Editing an antibody Fv against a bacterial Sel1 repeat protein

The starting design is an antibody Fv of 235 residues, and the modelling cannot place it reliably on its target, a bacterial Sel1 repeat family protein (possibly just one domain of it). All structures here are computational predictions, and all outcomes are calculated from their interfaces rather than measured.

Target sequence: MLKIKSIEVEEYIKRAERGEAEAQFYLGLFYEKGYGVGKNLELAVDWYRKSAEQGNELAVAALKRID

Starting design: VH: QVQLVQSGAEVKKPGASVKVSCKASGYNFTGLQFNWMRQAPGQGLEWMGWINSDNGNTTYADKFQGRVTFTLDTSISTAYMELSRLRSDDTAVYYCARAFFQSSYGPILFNIWGQGTLVTVSS VL: DVVMTQSPLSLPVTLGQPASISCRSSQSLVNIFGIDHLHWYLQKPGQSPQLLIYLMDLPFSGVPDRFSGSGSGTDFTLKISRVEAEDVGVYYCMQNVSTPTTFGQGTKLEIK

The two are predicted to dock like this:
Amino acid sequence: MLKIKSIEVEEYIKRAERGEAEAQFYLGLFYEKGYGVGKNLELAVDWYRKSAEQGNELAVAALKRID
Amino acid sequence: QVQLVQSGAEVKKPGASVKVSCKASGYNFTGLQFNWMRQAPGQGLEWMGWINSDNGNTTYADKFQGRVTFTLDTSISTAYMELSRLRSDDTAVYYCARAFFQSSYGPILFNIWGQGTLVTVSS
Amino acid sequence: DVVMTQSPLSLPVTLGQPASISCRSSQSLVNIFGIDHLHWYLQKPGQSPQLLIYLMDLPFSGVPDRFSGSGSGTDFTLKISRVEAEDVGVYYCMQNVSTPTTFGQGTKLEIK
């Protein structure tokens, strides 16, 4: 979605940096798919791990999928 | 790891009520949405609504508003669905399902389902 | 309510051949984050539904590579590159971007 690249991505970065597990999962997804940011699997995994450490099962599933 | 175990099959007469239980194990009961679906014989899936395990807030699909009640017993990690004023077209398998992650912005995925409870409504 | 329309409703397939299932929604399934909230479930005979593909194209844990999802907005497709006997069952698309959560009618996949 073209609008992901702009304000919504930046807001998600702020929420993820504050430790919100949902935001961390979506930021991982943005980097995995290149939505609103350049595709970057290393960053995707890093953000997914942070989210998974907080019990986000979507992030756990994402890590298993990327293996 | 996580399991949802539902109560056994029920046979009811029109006008009665039924209460189906859904016991969760292997997971922290808090922070969950317990979703309820049903499936009439030979038919597709129909969402009935959900209950938030933290605050007890409920959302009911309009079709069931006024006839269905979701409740929780956190002491035994169990969610309940009660459907009243039963009629023959309420005959269905009723499922509880757990969502992965709950927020106003996050996806709601039903990755863990109970085994289903057949409720038969007949005279 | 968001209406989810699947086609075909019945899908007989020769073992080893590809299969394709369409799901159309009456409204966009894109959430505020720009992500399609369209999910696919498989209900094998006598079983509860199981998650297959989530957020349009993400395979759930343990789902074989032959399953793939695609689409955007209101038009979505589930593909099975080579149908196996264990793939028999009813496939449902589901949206959860708008309340109430709604499912497609189901597509019954059978080996012919």

Binder residues carry H: for the heavy chain or L: for the light chain, while target residues have no prefix. Numbering runs sequentially along each chain and follows no antibody scheme. Each variant is built on the best design so far, called the parent, and compared with it.

1. H:G106S and H:N111D add a hydroxyl and a negative charge to CDR-H3, the third heavy-chain binding loop. With the parent unplaced, neither old residue has known partners. The modelled interface is about as good as before, and the edits are dropped. This variant also lacks a dependable pose.

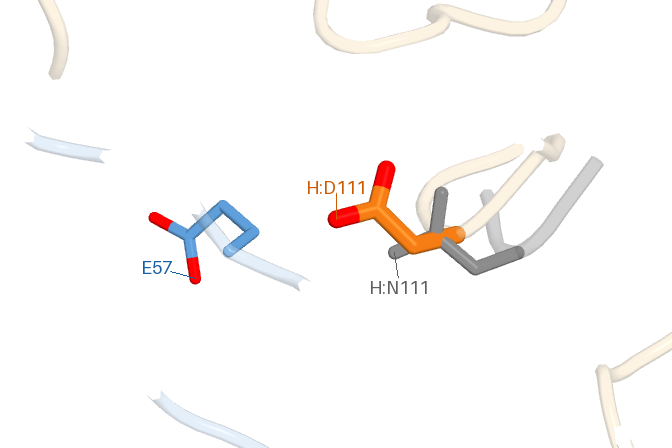
H:N111D is shown with target E57, with the old side chain in gray, the new one in orange and the target in blue. In every panel, a dashed line is a polar contact in that particular model; the text goes by what most predictions agree on, which may be fewer bonds.

2. H:G106S is now paired with L:G34D in CDR-L1, replacing two flexible glycines whose contacts are unknown. Predicted affinity hardly moves, so the parent stays. The Fv's position remains uncertain.

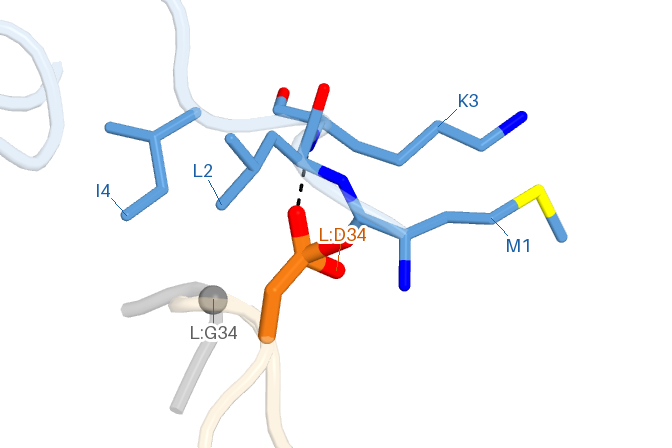
L:G34D is shown with target M1, L2, K3 and I4.

3. L:D57Y exchanges a CDR-L2 carboxylate, with no assignable partner, for an aromatic ring. The edit is expected to reduce affinity and is discarded. The charge or the smaller size may be useful here, but neither design offers a trustworthy pose to check this against.

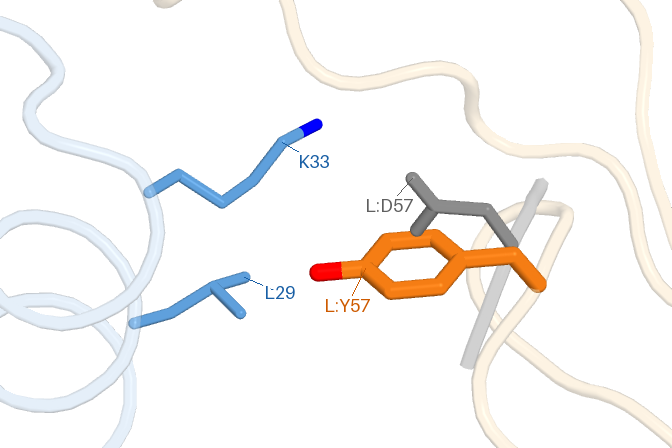
L:D57Y is shown with target L29 and K33.

4. H:G106S and H:P107L replace a glycine-proline pair in the still unplaced CDR-H3. The modelled interface neither improves nor deteriorates, and the parent is retained. Such pairs often shape turns, yet changing this one does not settle the Fv on the target.

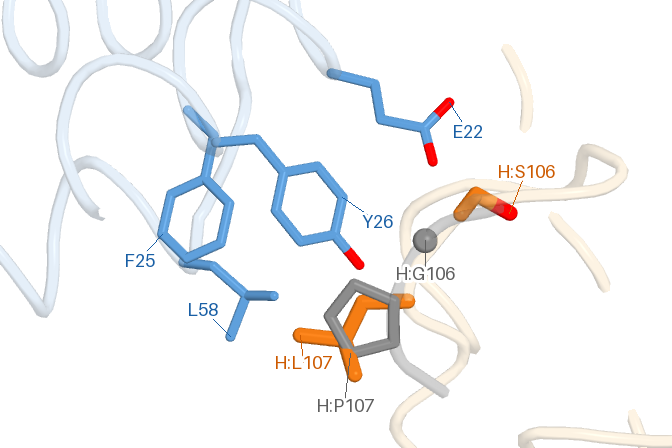
H:G106S and H:P107L are shown with target E22, F25, Y26 and L58.

5. H:P107L is tried alone, removing the backbone constraint of a proline whose contacts are undefined. No real change in affinity is expected, and the edit is set aside. The way the proteins meet is still unresolved.

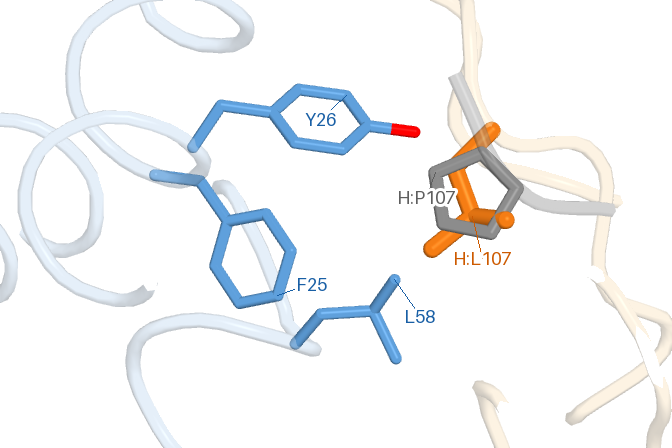
H:P107L is shown with target F25, Y26 and L58.

6. H:L32Y puts a ring into CDR-H1, while H:F100A takes one out of CDR-H3; neither old residue has established contacts. The modelled interface improves, and this variant becomes the parent. A credible pose now emerges, in which H:A100 rests against L58 and forms a backbone-to-backbone hydrogen bond with E57, while H:Y32 grazes Q54 and G55. The small alanine may let the loop's backbone approach the target, although the effects of the two edits cannot be separated.

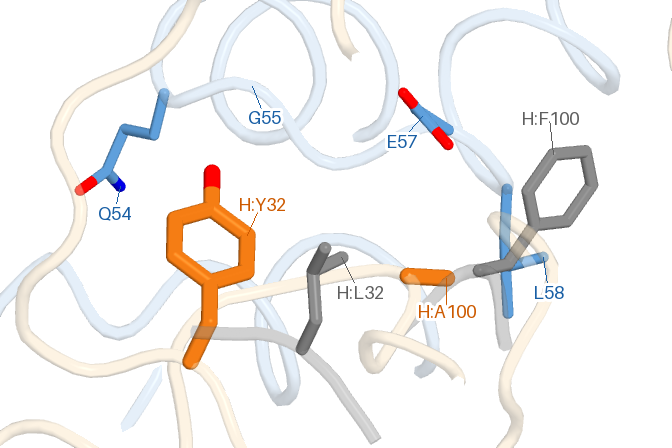
H:F100A and H:L32Y are shown with target Q54, G55, E57 and L58.

7. H:P107L, L:F33L and L:G34D come together. Of the old residues, only L:F33 touches the target consistently, lying against E8, V9, Y12 and F30. The combination is expected to enhance affinity and is carried forward. L:L33 sits among the aromatics Y12, Y26 and F30, L:D34 meets target L2, and H:L107 finds no lasting partner. Meanwhile L:I32 leaves E8 and L:I35 leaves F30. A better fit of CDR-L1 to the aromatic patch is plausible, but no single edit can take the credit.

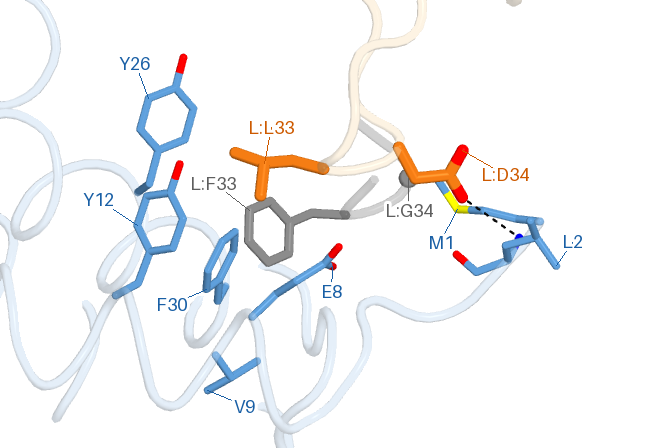
L:F33L and L:G34D are shown with target residues including L2, Y12, Y26 and F30.

8. H:Y105G strips the side chain from a CDR-H3 tyrosine that has no persistent target contact. Expected affinity is essentially unchanged, so the parent stands. The glycine makes no lasting contact either, which suggests that the ring contributes little to the interface.

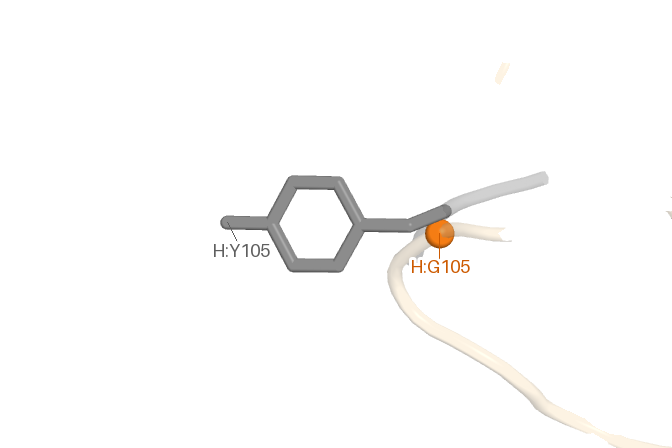
H:Y105G is shown, with no target residue near enough to draw.

9. H:R98Y replaces the CDR-H3 arginine that forms a salt bridge with E57, and L:L55R replaces the CDR-L2 leucine lying against F25. The modelled interface deteriorates sharply, and both edits are rejected. The Fv can no longer be placed reliably. Losing a charge pair could be responsible, as could pushing a charge against a nonpolar ring.

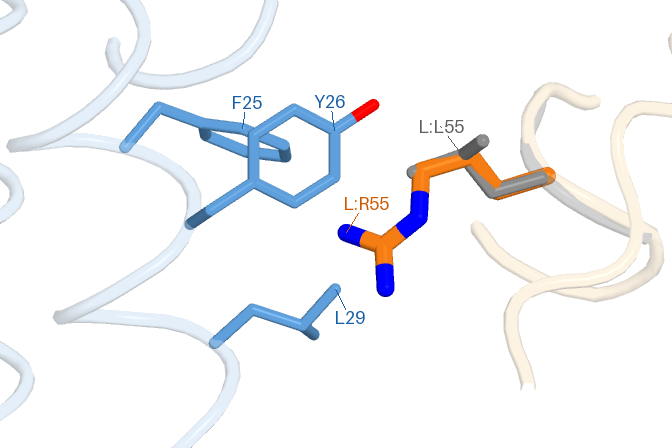
L:L55R is shown with target F25, Y26 and L29, with the variant laid onto the parent's pose.

10. H:F101D, L:D36N and L:P59G alter three loops. In the parent, H:F101 touches E22, N56 and L58, L:P59 leans on R65, and L:D36 has no regular partner. Overall the modelled interface holds level, and the edits are not kept. H:D101 touches and hydrogen-bonds to N56, L:G59 only brushes A61, and L:N36 stays unengaged. L:I32 regains E8 while L:L33 loses Y26. The new contacts may roughly offset the lost packing.

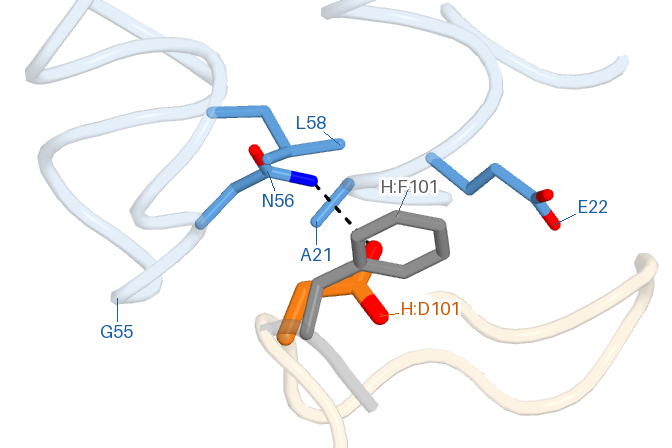
H:F101D is shown with target A21, E22, G55, N56 and L58.

11. L:N31Y enlarges a CDR-L1 residue that does not consistently reach the target. This edit is expected to enhance affinity, giving a new parent. The tyrosine makes no stable contact itself, but its neighbour L:I32 now nestles against Y12, Y26 and F30, as L:L33 gives up Y12 and Y26. The benefit therefore seems indirect: a residue can change how its loop presents other side chains.

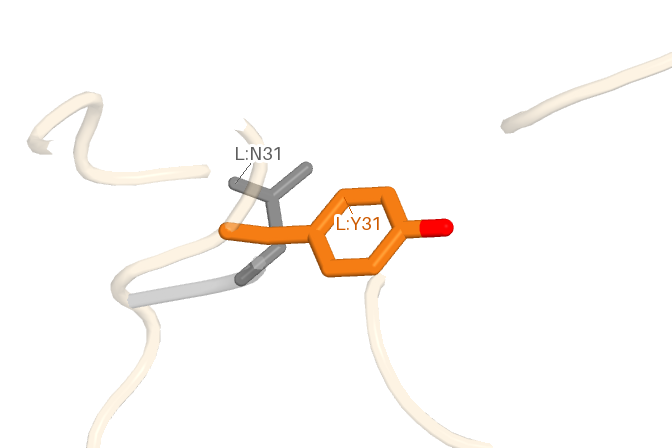
L:N31Y is shown, with no target residue within drawing range.

12. H:A100L enlarges the alanine that touches L58 and bonds to the E57 backbone. With it comes L:H37F, replacing a CDR-L1 histidine that lies against Y26 and hydrogen-bonds to it. The pair is expected to reduce affinity greatly and is discarded. No reliable pose survives. Leucine may crowd a close backbone approach, as the original phenylalanine perhaps does, and L:F37 cannot supply histidine's hydrogen bond. Either could explain the loss.

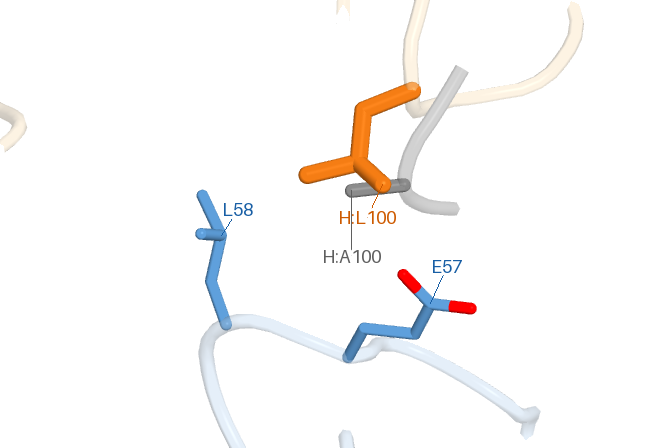
H:A100L is shown with target E57 and L58.

13. H:R98A, on its own, truncates the arginine paired with E57. The modelled interface deteriorates, so the arginine stays. Alanine has no steady hold on the target, and H:A100 also loses its bond to E57 and its contact with L58. The salt bridge probably helps hold this stretch of CDR-H3 in place, a reading consistent with variant 9.

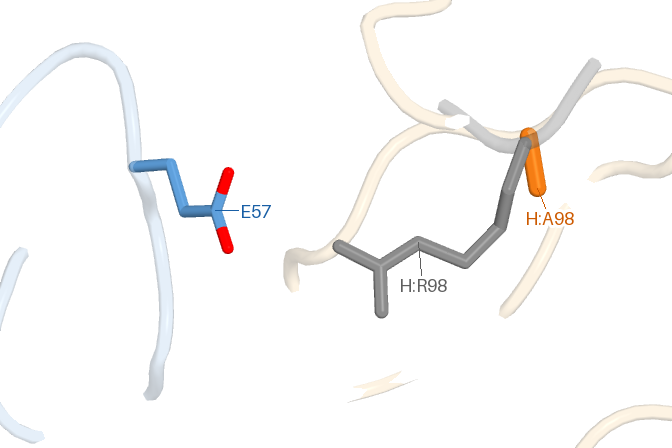
H:R98A is shown with target E57.

14. H:N111Y replaces a CDR-H3 asparagine hydrogen-bonded to E57, and L:I32R replaces the isoleucine seated on Y12, Y26 and F30. A large reduction in affinity is predicted, and the parent is retained. The Fv shifts, with H:Y111 bonding to E22 and touching L58, and L:R32 left without a stable partner. H:A100 loses E57 and L58, and L:I35 loses L29. Bulk near E57 and charge at the aromatic patch are both plausible causes.

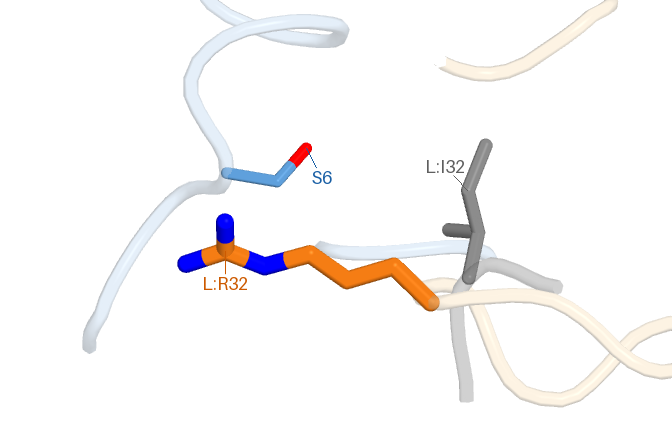
L:I32R is shown with target S6, with the parent laid onto the variant's pose.

15. H:G31K adds a long, charged side chain at a CDR-H1 position with no regular contact, and L:L58M changes a CDR-L2 leucine resting on L29. The modelled interface improves, and both edits pass into the parent. H:K31 hydrogen-bonds to the Q54 backbone, while L:M58 stays on L29. H:Y32 gains a bond to the G55 backbone, the H:S104 backbone bonds to E22, and L:L33 reaches V9, though H:A100 loses its bond to E57. The added polar contacts may explain the gain, but neither edit is tested alone.

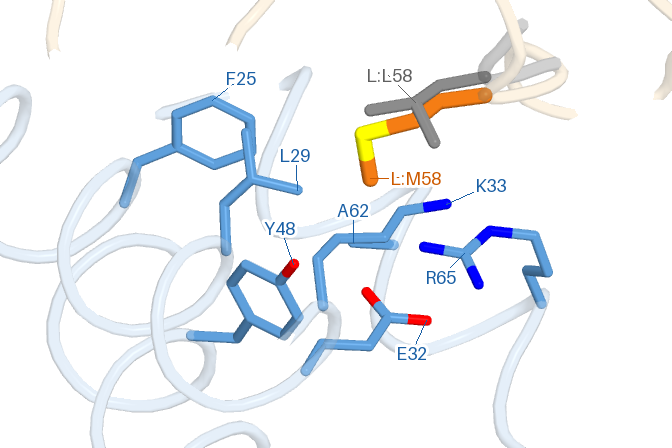
L:L58M is shown with target residues including F25, L29, E32 and K33.

16. L:Y54K replaces a framework tyrosine that lies against F25, L58 and A61 and hydrogen-bonds to the backbones of L58 and A62. Alongside it, L:M58T shortens the side chain on L29. The modelled interface deteriorates severely, and neither edit is kept. The pose becomes uncertain. Lysine is unlikely to reproduce the tyrosine's combination of flat ring and hydroxyl, and the smaller, more polar threonine may add to the damage.

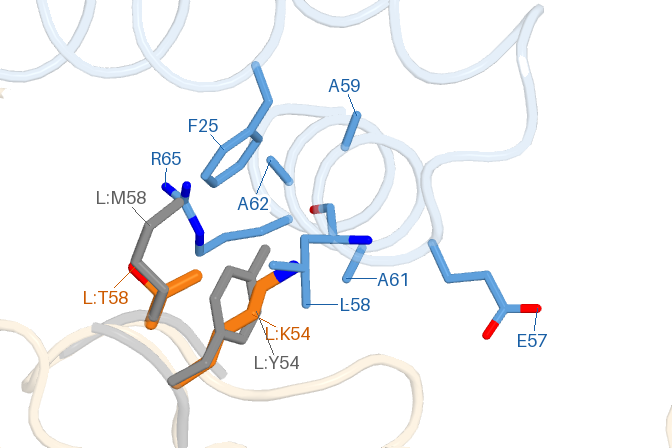
L:Y54K and L:M58T are shown with target residues including F25, L58, A61 and A62, with the variant laid onto the parent's pose.

17. H:Q102T shortens a polar CDR-H3 residue that has no lasting target contact. Predicted affinity stays about where it is, and the glutamine remains. Threonine is equally uninvolved, which probably explains the indifference.

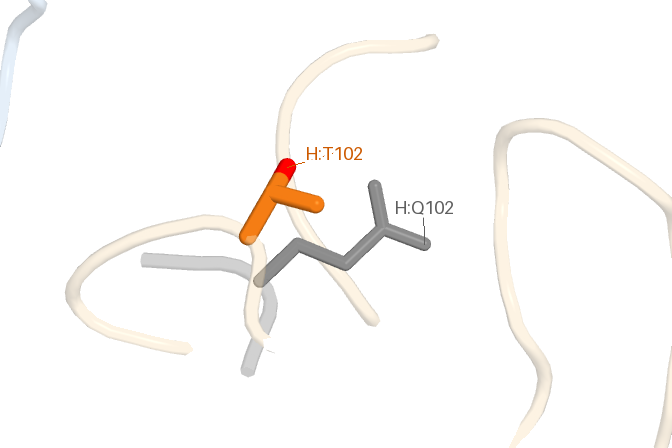
H:Q102T is shown, with no target residue close enough to include.

18. H:F101G removes a ring now touching A21, G55 and N56, and L:I35V trims a side chain touching Y26, L29, F30 and Y35. L:D36N also neutralizes an aspartate with no steady partner. Together the edits are expected to enhance affinity, and they are adopted. H:G101 just grazes N56, L:V35 keeps L29 and Y35, and L:N36 remains unengaged, while H:A100 recovers its backbone bond to E57. Glycine may give CDR-H3 the freedom to restore that bond, though its share of the gain is not isolated.

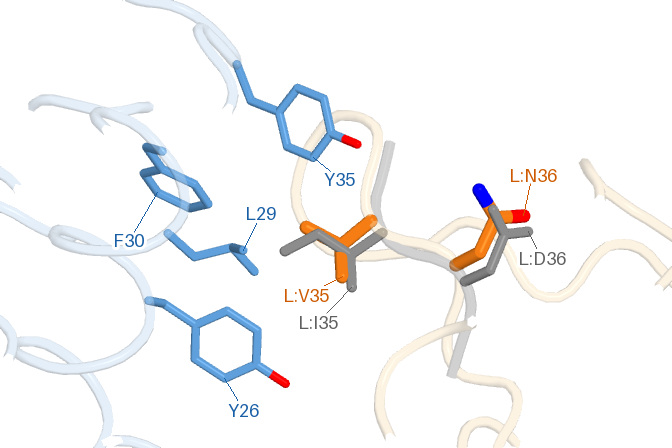
L:I35V and L:D36N are shown with target Y26, L29, F30 and Y35.

Variant 18 is the best design overall, with a confidently modelled interface and far better predicted affinity than the start. Its heavy chain carries H:G31K, H:L32Y, H:F100A, H:F101G and H:P107L. Its light chain carries L:N31Y, L:F33L, L:G34D, L:I35V, L:D36N and L:L58M.

Final design: VH: QVQLVQSGAEVKKPGASVKVSCKASGYNFTKYQFNWMRQAPGQGLEWMGWINSDNGNTTYADKFQGRVTFTLDTSISTAYMELSRLRSDDTAVYYCARAAGQSSYGLILFNIWGQGTLVTVSS VL: DVVMTQSPLSLPVTLGQPASISCRSSQSLVYILDVNHLHWYLQKPGQSPQLLIYLMDMPFSGVPDRFSGSGSGTDFTLKISRVEAEDVGVYYCMQNVSTPTTFGQGTKLEIK

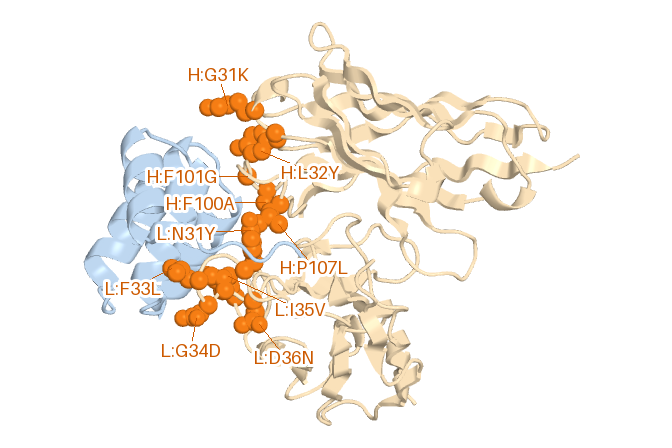
The final complex is shown with the target in pale blue, the binder in pale orange and the side chains that differ from the start as orange spheres.

Around target E57 and L58, the predictions favor a positive charge and compact neighbours. H:R98 supplies the salt bridge, H:N111 a hydrogen bond, and the small H:A100 a backbone bond, with H:A100 and H:L109 both against L58. Polar groups extend this site, with H:Y32 bonding to the G55 backbone and H:S103 to E22.

Across Y12, F25, Y26, L29, F30 and Y35, they favor nonpolar, aliphatic side chains: L:I32, L:L33, L:V35, L:L55 and L:M58. Beside these, L:H37 hydrogen-bonds to Y26, and the acidic L:D57 pairs with K33, which may explain why tyrosine fares poorly there. The aromatic L:Y54 and L:F60 cover L58 and A61, so the framework belongs to this interface too.

The predictions argue most directly against removing the charges of H:R98 and L:D57. With less certainty, because those edits come in pairs, they also disfavor bulk at H:A100 or H:N111, positive charge at L:I32, L:Y54 or L:L55, loss of hydrogen bonding at L:H37, and a short polar residue at L:M58.